Biochemist: The target is a thioesterase domain-containing protein from Paenibacillus, with this sequence: METQDFLSGHWHAASFRVRYQESDQMGVVYHSNYLIWFEIGRTEMLRGLGFTYLDLENSGLLLPVLSAELKFKRSAKYDDTVAVYTRMTSFTPLRLVFEYEVRRVAGPGAAGSGLNGPESDSFPQGFKSSADGELLVSGFTGHAWVNREFKPVRLDRALPEIYGGILNALKEDRGTI

The starting binder is: SPLIEVSVEVDDDGDLIVRFTVNEEKWSELRDGYDRRIRELLGAEIRARYDSFPERVRAKAREFLGIR

Predicted starting complex, target first:
């Protein structure tokens, strides 16, 4: 399946404030907090396209993370506001890949960006043409469509309406801009 | 071969890169969950490589692990 010609270059933004547990520097804080943030990003992106993980699971399909890469430049800090930008760079009947950029958009960690400022009521949410903010972490996750027995399935055969719906949403998002 | 393989590298810019992959032959073993195991394996790999990192990268590794 060709993945690059119809996939949107647009990002989906999910913004939130960093909680204490996520950035605790007093002990062992598992670095997989960024994997949790990636999960927030992709689930909110799919919801923005009109599809929820719960609906997929109720239809008998799961999307386990089967590979991941994180490139770590800088840590987020407690009370920062971050945006998790997500885009789909591969979508086939068997596999999909999300790319992510976690960016600081406000907060105490923004000393070098000039964003050491007050809270904003208007942080990025939803589909955006660019990923703005200070890059902290980038990466990707790779997934396969599996059934409840964790055996691979083809989405276009198992749930053809969902497959076509996601394809149309990706193409429509690109075509309306 | 193991269910989950992890790796930690440093790129040309000095950024820390962490990866994992799941063995396709063992996907059914994921049914019972695997998030904690991935977190433990990545943390262990970073700690095992820590002394080999340049000083600038060690600072990033400490931030990534949430320690000073």
């Amino acid at each position: 399946m060709e993945t690059q010609d119809f996939l949107s270059g647009h990002w989906h933004a999910a913004s939130f404030r960093v909680r204490y547990q996520e950035s605790d520097q007093m002990g062992v804080v598992y670095h997989s907090n960024y994997l949790i943030w990636f999960e927030i990003g992709r689930t909110e992106m799919l919801r923005g396209l009109g599809f929820t993980y719960l609906d997929l699971e109720n239809s008998g399909l799961l999307l386990p993370v089967l590979s991941a890469e994180l490139k770590f430049k800088r840590s987020a800090k407690y009370d920062d506001t971050v945006a998790v930008y997500t885009r789909m760079t591969s979508f086939t009947p068997l596999r999909l890949v999300f790319e992510y950029e976690v960016r600081r958009v406000a907060g105490p960690g923004a000393a070098g960006s000039g964003l050491n400022g007050p809270e904003s009521d208007s942080f990025p949410q939803g589909f955006k043409s660019s990923a703005d903010g200070e890059l902290l972490v980038s990466g990707f996750t790779g997934h396969a469509w599996v059934n409840r027995e964790f055996k691979p399935v083809r989405l276009d055969r198992a749930l053809p309406e969902i497959y076509g719906g996601i394809l149309n949403a990706l193409k429509e998002d690109r075509g309306t801009i | 071969s193991p269910l989950i393989e992890v790796s930690v590298e440093v790129d040309d810019d000095g950024d820390l890169i962490v990866r994992f992959t799941v063995n396709e032959e063992k996907w059914s073993e994921l049914r019972d969950g695997y998030d904690r195991r991935i977190r433990e394996l990545l943390g262990a790999e970073i700690r095992a490589r820590y002394d080999s990192f340049p000083e600038r990268v060690r600072a990033k590794a400490r931030e990534f692990l949430g320690i000073r």

Structural biologist: All the structures and binding changes here come from computational prediction, and none has been measured.

Biochemist: What happens with I17V and R31Y together?

Structural biologist: Predicted binding is about the same. On the binder's second strand, Val17 lies against target Glu69 and Lys71, as isoleucine does. In the binder's loop, Arg31 rests on target Glu149 and Phe150, whereas tyrosine finds no steady partner. The starting design remains the incumbent, our best so far.

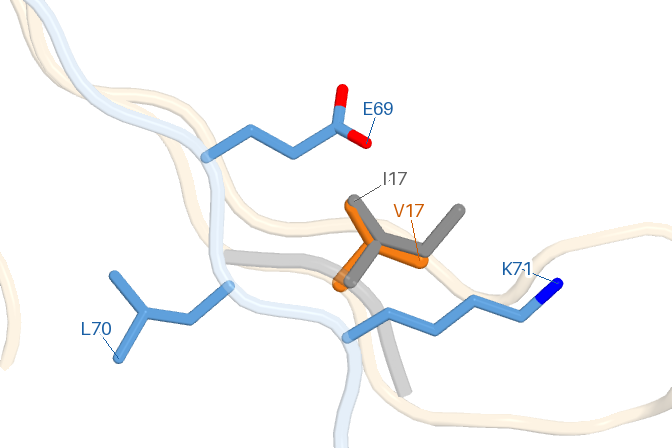
I17V beside target Glu69, Leu70 and Lys71, with the old side chain gray, the new one orange and the target's residues blue. Throughout, dashed lines are the polar contacts of just the one model drawn; the text counts only contacts that most of the models share.

Biochemist: What about G43H, in the binder's first helix?

Structural biologist: It is predicted to diminish binding, so we keep glycine. Gly43 only grazes target His31, while histidine reaches target Val28. That added contact brings no benefit, perhaps because a bulky ring crowds the helix's approach.

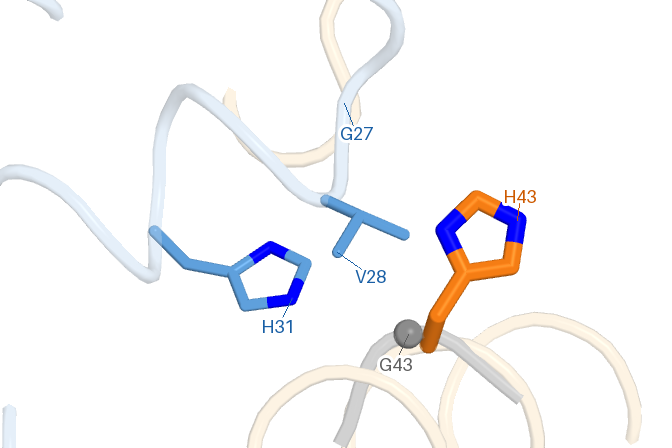
G43H with target Gly27, Val28 and His31.

Biochemist: And V18F, on the second strand?

Structural biologist: Predicted binding hardly moves, and the incumbent stays. Either residue sits against target Leu70 and forms a backbone hydrogen bond with it, as paired strands do. The larger ring seems to fit without adding anything useful.

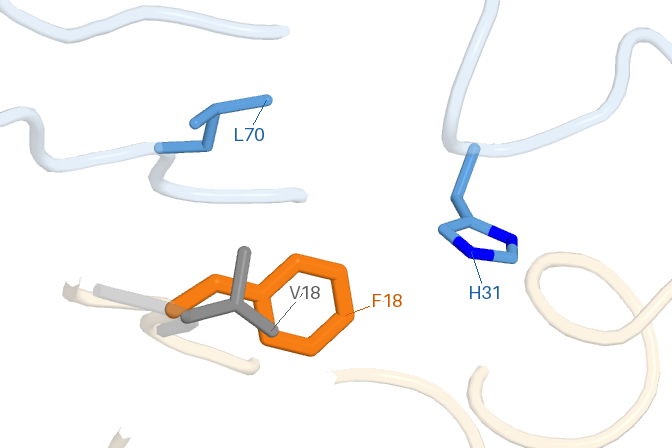
V18F with target His31 and Leu70.

Biochemist: How does F20R fare with R39K?

Structural biologist: That variant is expected to be a much weaker binder, and is dropped. Binder Phe20 nestles among target Leu35, Val65, Ser67 and Ala68; arginine keeps only its contact and backbone bond with Ala68. In the first helix, Lys39 loses arginine's hydrogen bond to target His31 and barely reaches Ser32. Putting a charge into a largely nonpolar site is a plausible cause, though the pair cannot separate the edits.

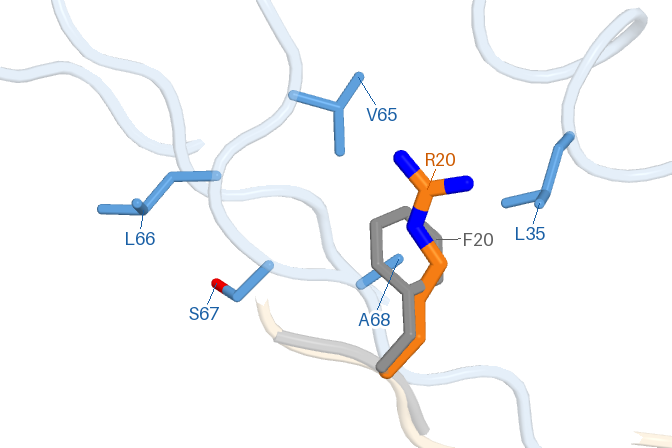
F20R with target Leu35, Val65, Leu66, Ser67 and Ala68.

Biochemist: What does R31W do?

Structural biologist: It leaves predicted binding essentially unchanged, so the incumbent stands. Like tyrosine, tryptophan gives up the contacts with target Glu149 and Phe150, suggesting that binder Arg31 contributes little through them.

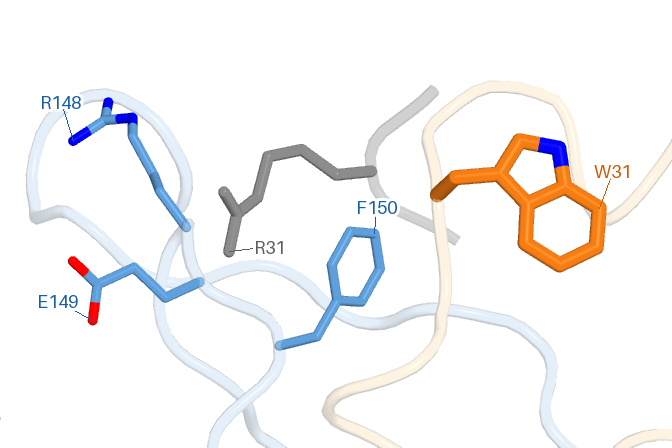
R31W with target Arg148, Glu149 and Phe150.

Biochemist: Suppose we combine V18I and D35Q?

Structural biologist: The pair is predicted to boost binding, and becomes the incumbent. Binder Ile18 keeps the backbone bond to target Leu70, but its side chain now meets Phe72 instead. In the first helix, Asp35 has no steady contact, while Gln35 brushes target Glu39, Arg42 and the stretch from Leu63 to Val65. Better nonpolar packing could help, as could removing a negative charge near Glu39; this variant cannot say which.

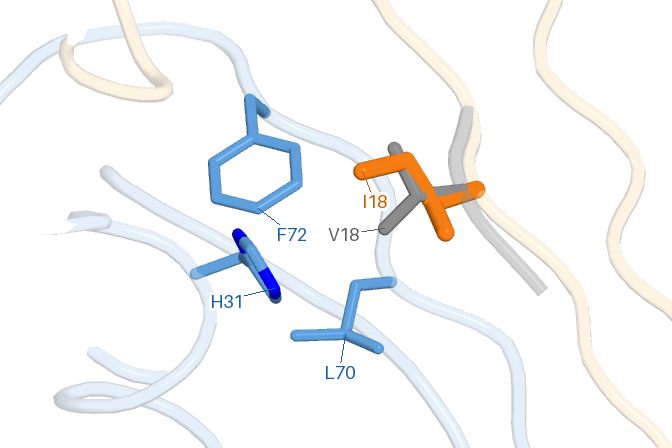
V18I with target His31, Leu70 and Phe72.

Biochemist: What comes of I18V with R47M?

Structural biologist: Predicted binding is weaker, and neither edit is kept. Binder Val18 touches target Leu70 and Phe72, while position 47, in the first helix, has no steady contact as either residue. Elsewhere, binder Trp27 loses target Phe150, and binder Arg39 loses target Leu35. The binder may settle differently, but either edit could be responsible.

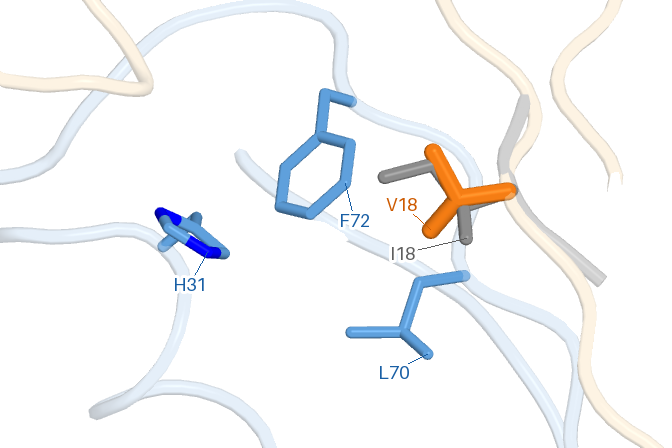
I18V with target His31, Leu70 and Phe72.

Biochemist: And D15E with L42V?

Structural biologist: Together they are predicted to diminish binding, so the incumbent holds. On the second strand, Asp15 forms a salt bridge with target Lys73. Glutamate still lies against Lys71 and Lys73 but loses the bridge, so length may matter as well as charge. In the first helix, Val42 touches target His31 as leucine does, though a cost from this edit cannot be excluded.

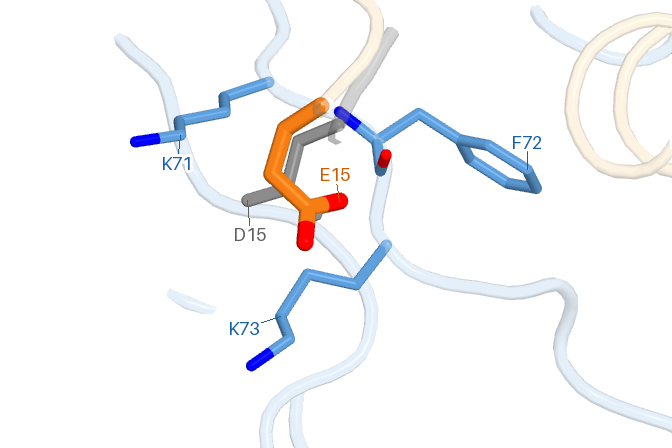
D15E with target Lys71, Phe72 and Lys73.

Biochemist: What does I17V do alone?

Structural biologist: Predicted binding stays level, and we retain isoleucine. Both side chains lie against target Glu69 and Lys71, and both branch next to the backbone, which suits a strand. The extra methyl group appears dispensable here.

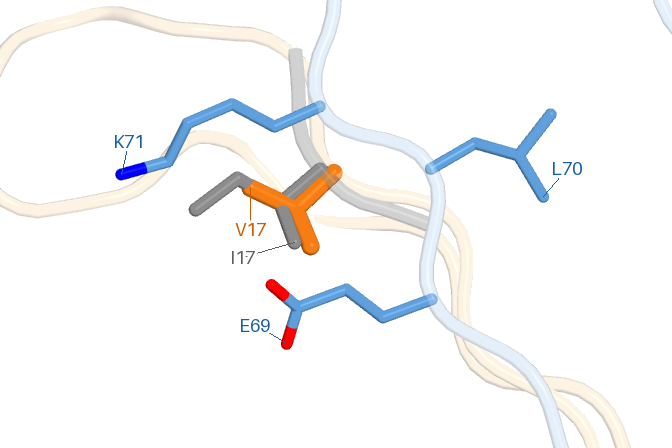
I17V with target Glu69, Leu70 and Lys71.

Biochemist: How about L16A and F64G?

Structural biologist: We expect a weaker binder, and discard both edits. On the second strand, Ala16 preserves the backbone bond to target Phe72 but loses leucine's packing against it. In the second helix, Phe64 covers target Phe72 through Ser75, which glycine scarcely reaches. Both edits strip nonpolar cover from Phe72, a likely cost, and glycine may also loosen the helix.

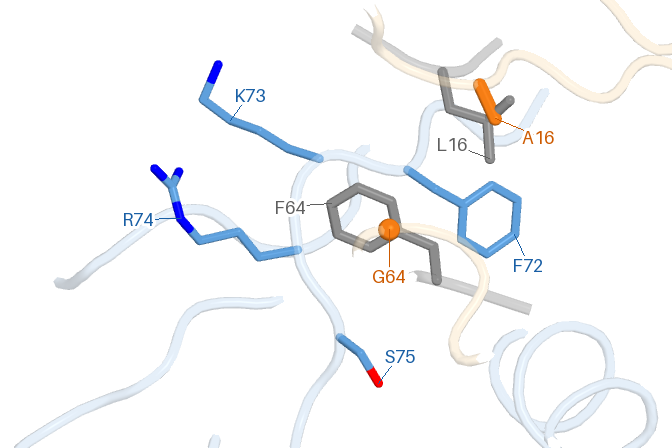
F64G and L16A with target Phe72, Lys73, Arg74 and Ser75, the old binder laid onto the new pose.

Biochemist: What is the effect of R49Q, in the first helix?

Structural biologist: Predicted binding is stronger, making this the new incumbent, with V18I and D35Q carried along. Neither arginine nor glutamine has a steady target contact, and elsewhere binder Trp27 merely loses target Pro152. The contacts don't explain the gain.

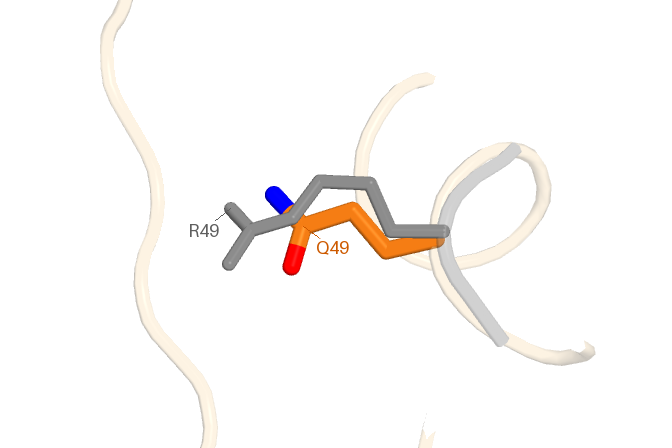
R49Q, with no target residue close enough to be drawn.

Biochemist: And S28M, in the binder's loop?

Structural biologist: It makes no appreciable difference to predicted binding, so serine stays. Both residues rest on target Phe150, and the longer, greasier methionine apparently gets nothing more from that ring.

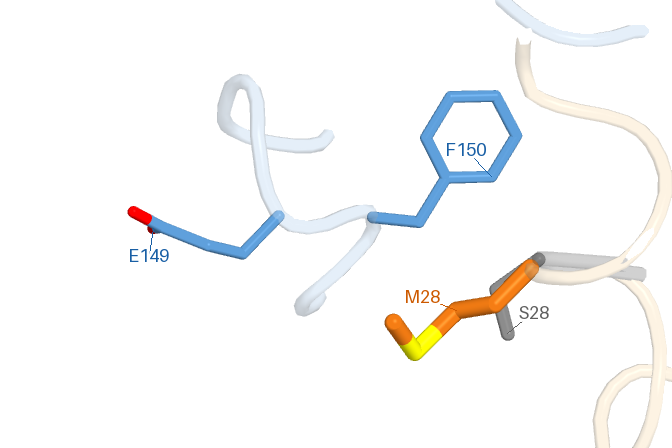
S28M with target Glu149 and Phe150.

Biochemist: What follows from R19A with L42K?

Structural biologist: They are predicted to diminish binding sharply, and are set aside. On the second strand, Ala19 still touches target Glu69 but cannot make arginine's salt bridge. Binder Leu42 only skims target Leu35, whereas lysine lies against His31. Binder Trp27 and Ser28 also lose target Phe150. The missing charge pair is a reasonable suspect, but replacing a nonpolar helix residue with lysine could hurt too.

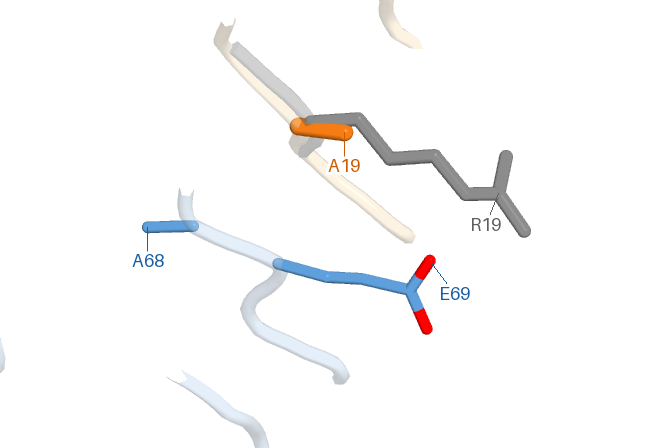
R19A with target Ala68 and Glu69.

Biochemist: What about L16F?

Structural biologist: Predicted binding is much the same, leaving the incumbent in place. Binder Phe16 keeps both the backbone bond and the packing with target Phe72. Either large nonpolar side chain seems adequate, with no evident reward for pairing aromatic rings.

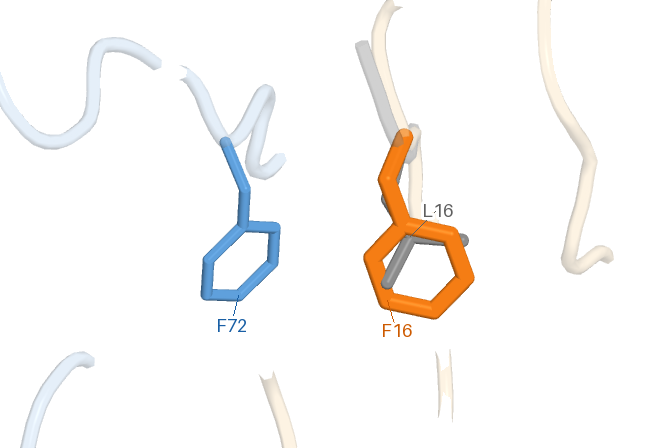
L16F with target Phe72.

Biochemist: And I18V by itself?

Structural biologist: That variant is expected to be a weaker binder, so Ile18 stays. Valine retains the backbone bond and touches target Leu70 and Phe72, but binder Phe64 loses target Lys73 and Arg74, and binder Ser28 loses target Phe150. This isolates a preference for isoleucine and suggests it contributed to the gain with D35Q. Since phenylalanine offered no advantage over valine earlier, shape probably matters more than bulk.

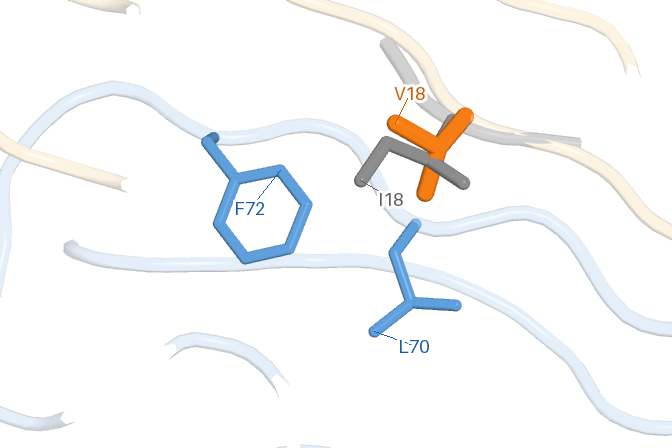
I18V with target Leu70 and Phe72.

Biochemist: How do R31K and Q35F turn out?

Structural biologist: Predicted binding is about even with the incumbent, which we keep. Binder Lys31 rests on target Phe150 just as arginine does. Binder Phe35 turns glutamine's glancing contacts into packing against target Leu35, Glu39 and Val65. That brings no net gain, possibly because this patch is partly charged.

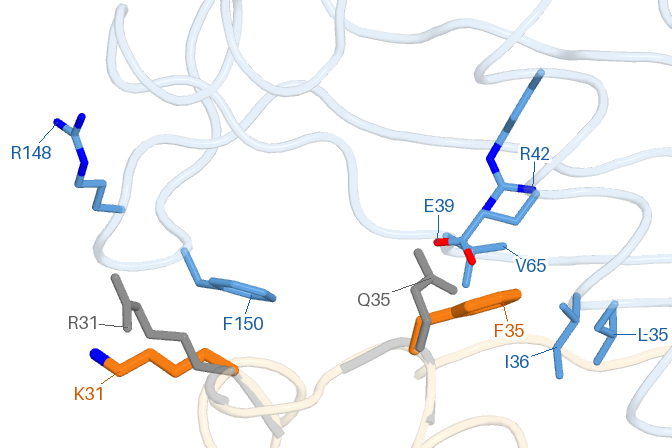
Q35F and R31K with target Leu35, Ile36, Glu39, Arg42, Val65, Arg148 and Phe150.

Biochemist: What does R39K do on its own?

Structural biologist: It has no clear effect on predicted binding, and is not adopted. Either long, basic side chain lies along the target helix at Ser32, Leu35 and Ile36. That points toward F20R as the main cause of the earlier large loss, although the incumbent has changed since then.

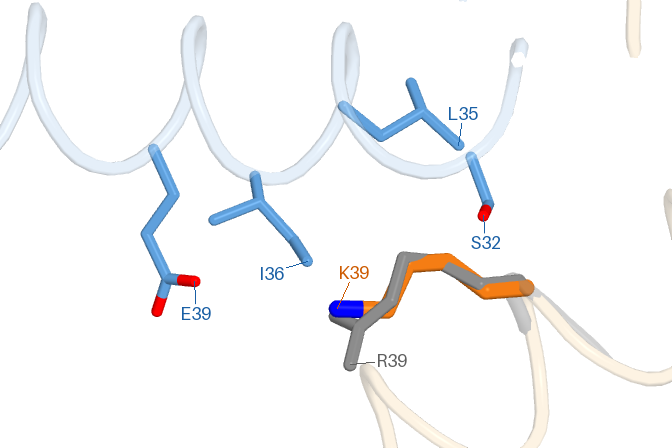
R39K with target Ser32, Leu35, Ile36 and Glu39.

Biochemist: And W27L with R31G, both in the binder's loop?

Structural biologist: Predicted binding holds roughly steady, so the incumbent remains. Trp27 spans target Pro64, Leu66, Val146 and Phe150; leucine keeps only Leu66 and Phe150, and binder Gly31 barely reaches Phe150. Meanwhile, binder Tyr34 moves its hydrogen bond from the backbone of target Val65 to that of Leu63, and binder Arg39 gains a salt bridge with target Glu39. These shifts may offset the lost packing.

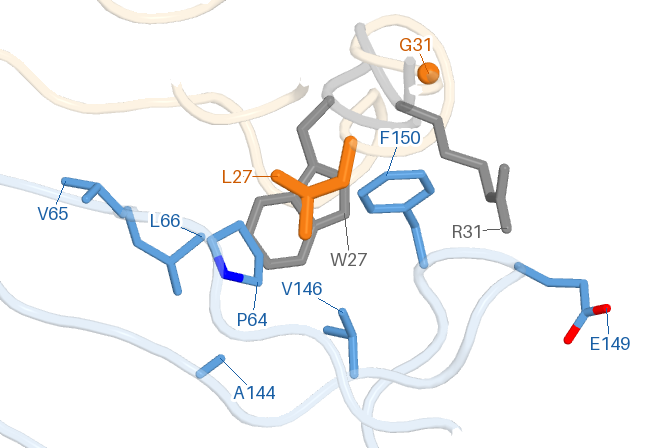
W27L and R31G with target Pro64, Val65, Leu66, Ala144, Val146, Glu149 and Phe150.

Biochemist: Which design is best overall?

Structural biologist: The one carrying V18I, D35Q and R49Q. It is expected to be a far stronger binder than the starting design, and its interface is predicted with confidence. Its sequence is: SPLIEVSVEVDDDGDLIIRFTVNEEKWSELRDGYQRRIRELLGAEIRAQYDSFPERVRAKAREFLGIR

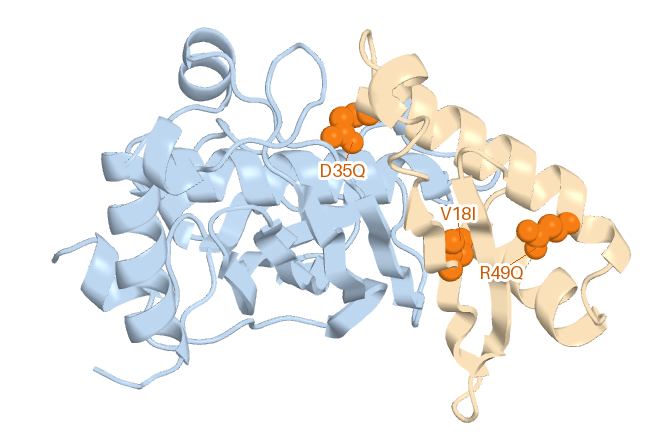
The whole final complex, with the target pale blue, the binder pale orange and the side chains that differ from the start as orange spheres.

Biochemist: So what does this target want from a binder?

Structural biologist: The predictions favor a strand that pairs with the target's own, with backbone bonds from binder positions 16, 18, 20 and 22 to target Phe72, Leu70, Ala68 and Leu66. Nonpolar side chains suit these positions: leucine or phenylalanine at 16, isoleucine at 18 and phenylalanine at 20, with binder Phe64 helping to cover target Phe72.

Complementary charges flank that packing. Binder Asp15 pairs with target Lys73, and binder Arg19 with target Glu69, though both are edited only alongside other changes. Binder Asp11 and Glu24 bridge to target Lys71 and Arg95, with their importance untested.

The loop near target Phe150 looks more forgiving, especially at binder position 31, and position 27 accepts tryptophan or, alongside Gly31, leucine. In the first helix, the favored design has a long basic residue at 39 and glutamine at 35 and 49, the last for reasons the contacts don't reveal.

The predictions argue against valine at 18 and histidine in place of Gly43. Less directly, they warn against a charge at 20, disrupting the salt bridges at 15 and 19, or uncovering target Phe72. Extra contact alone is no guarantee of stronger predicted binding.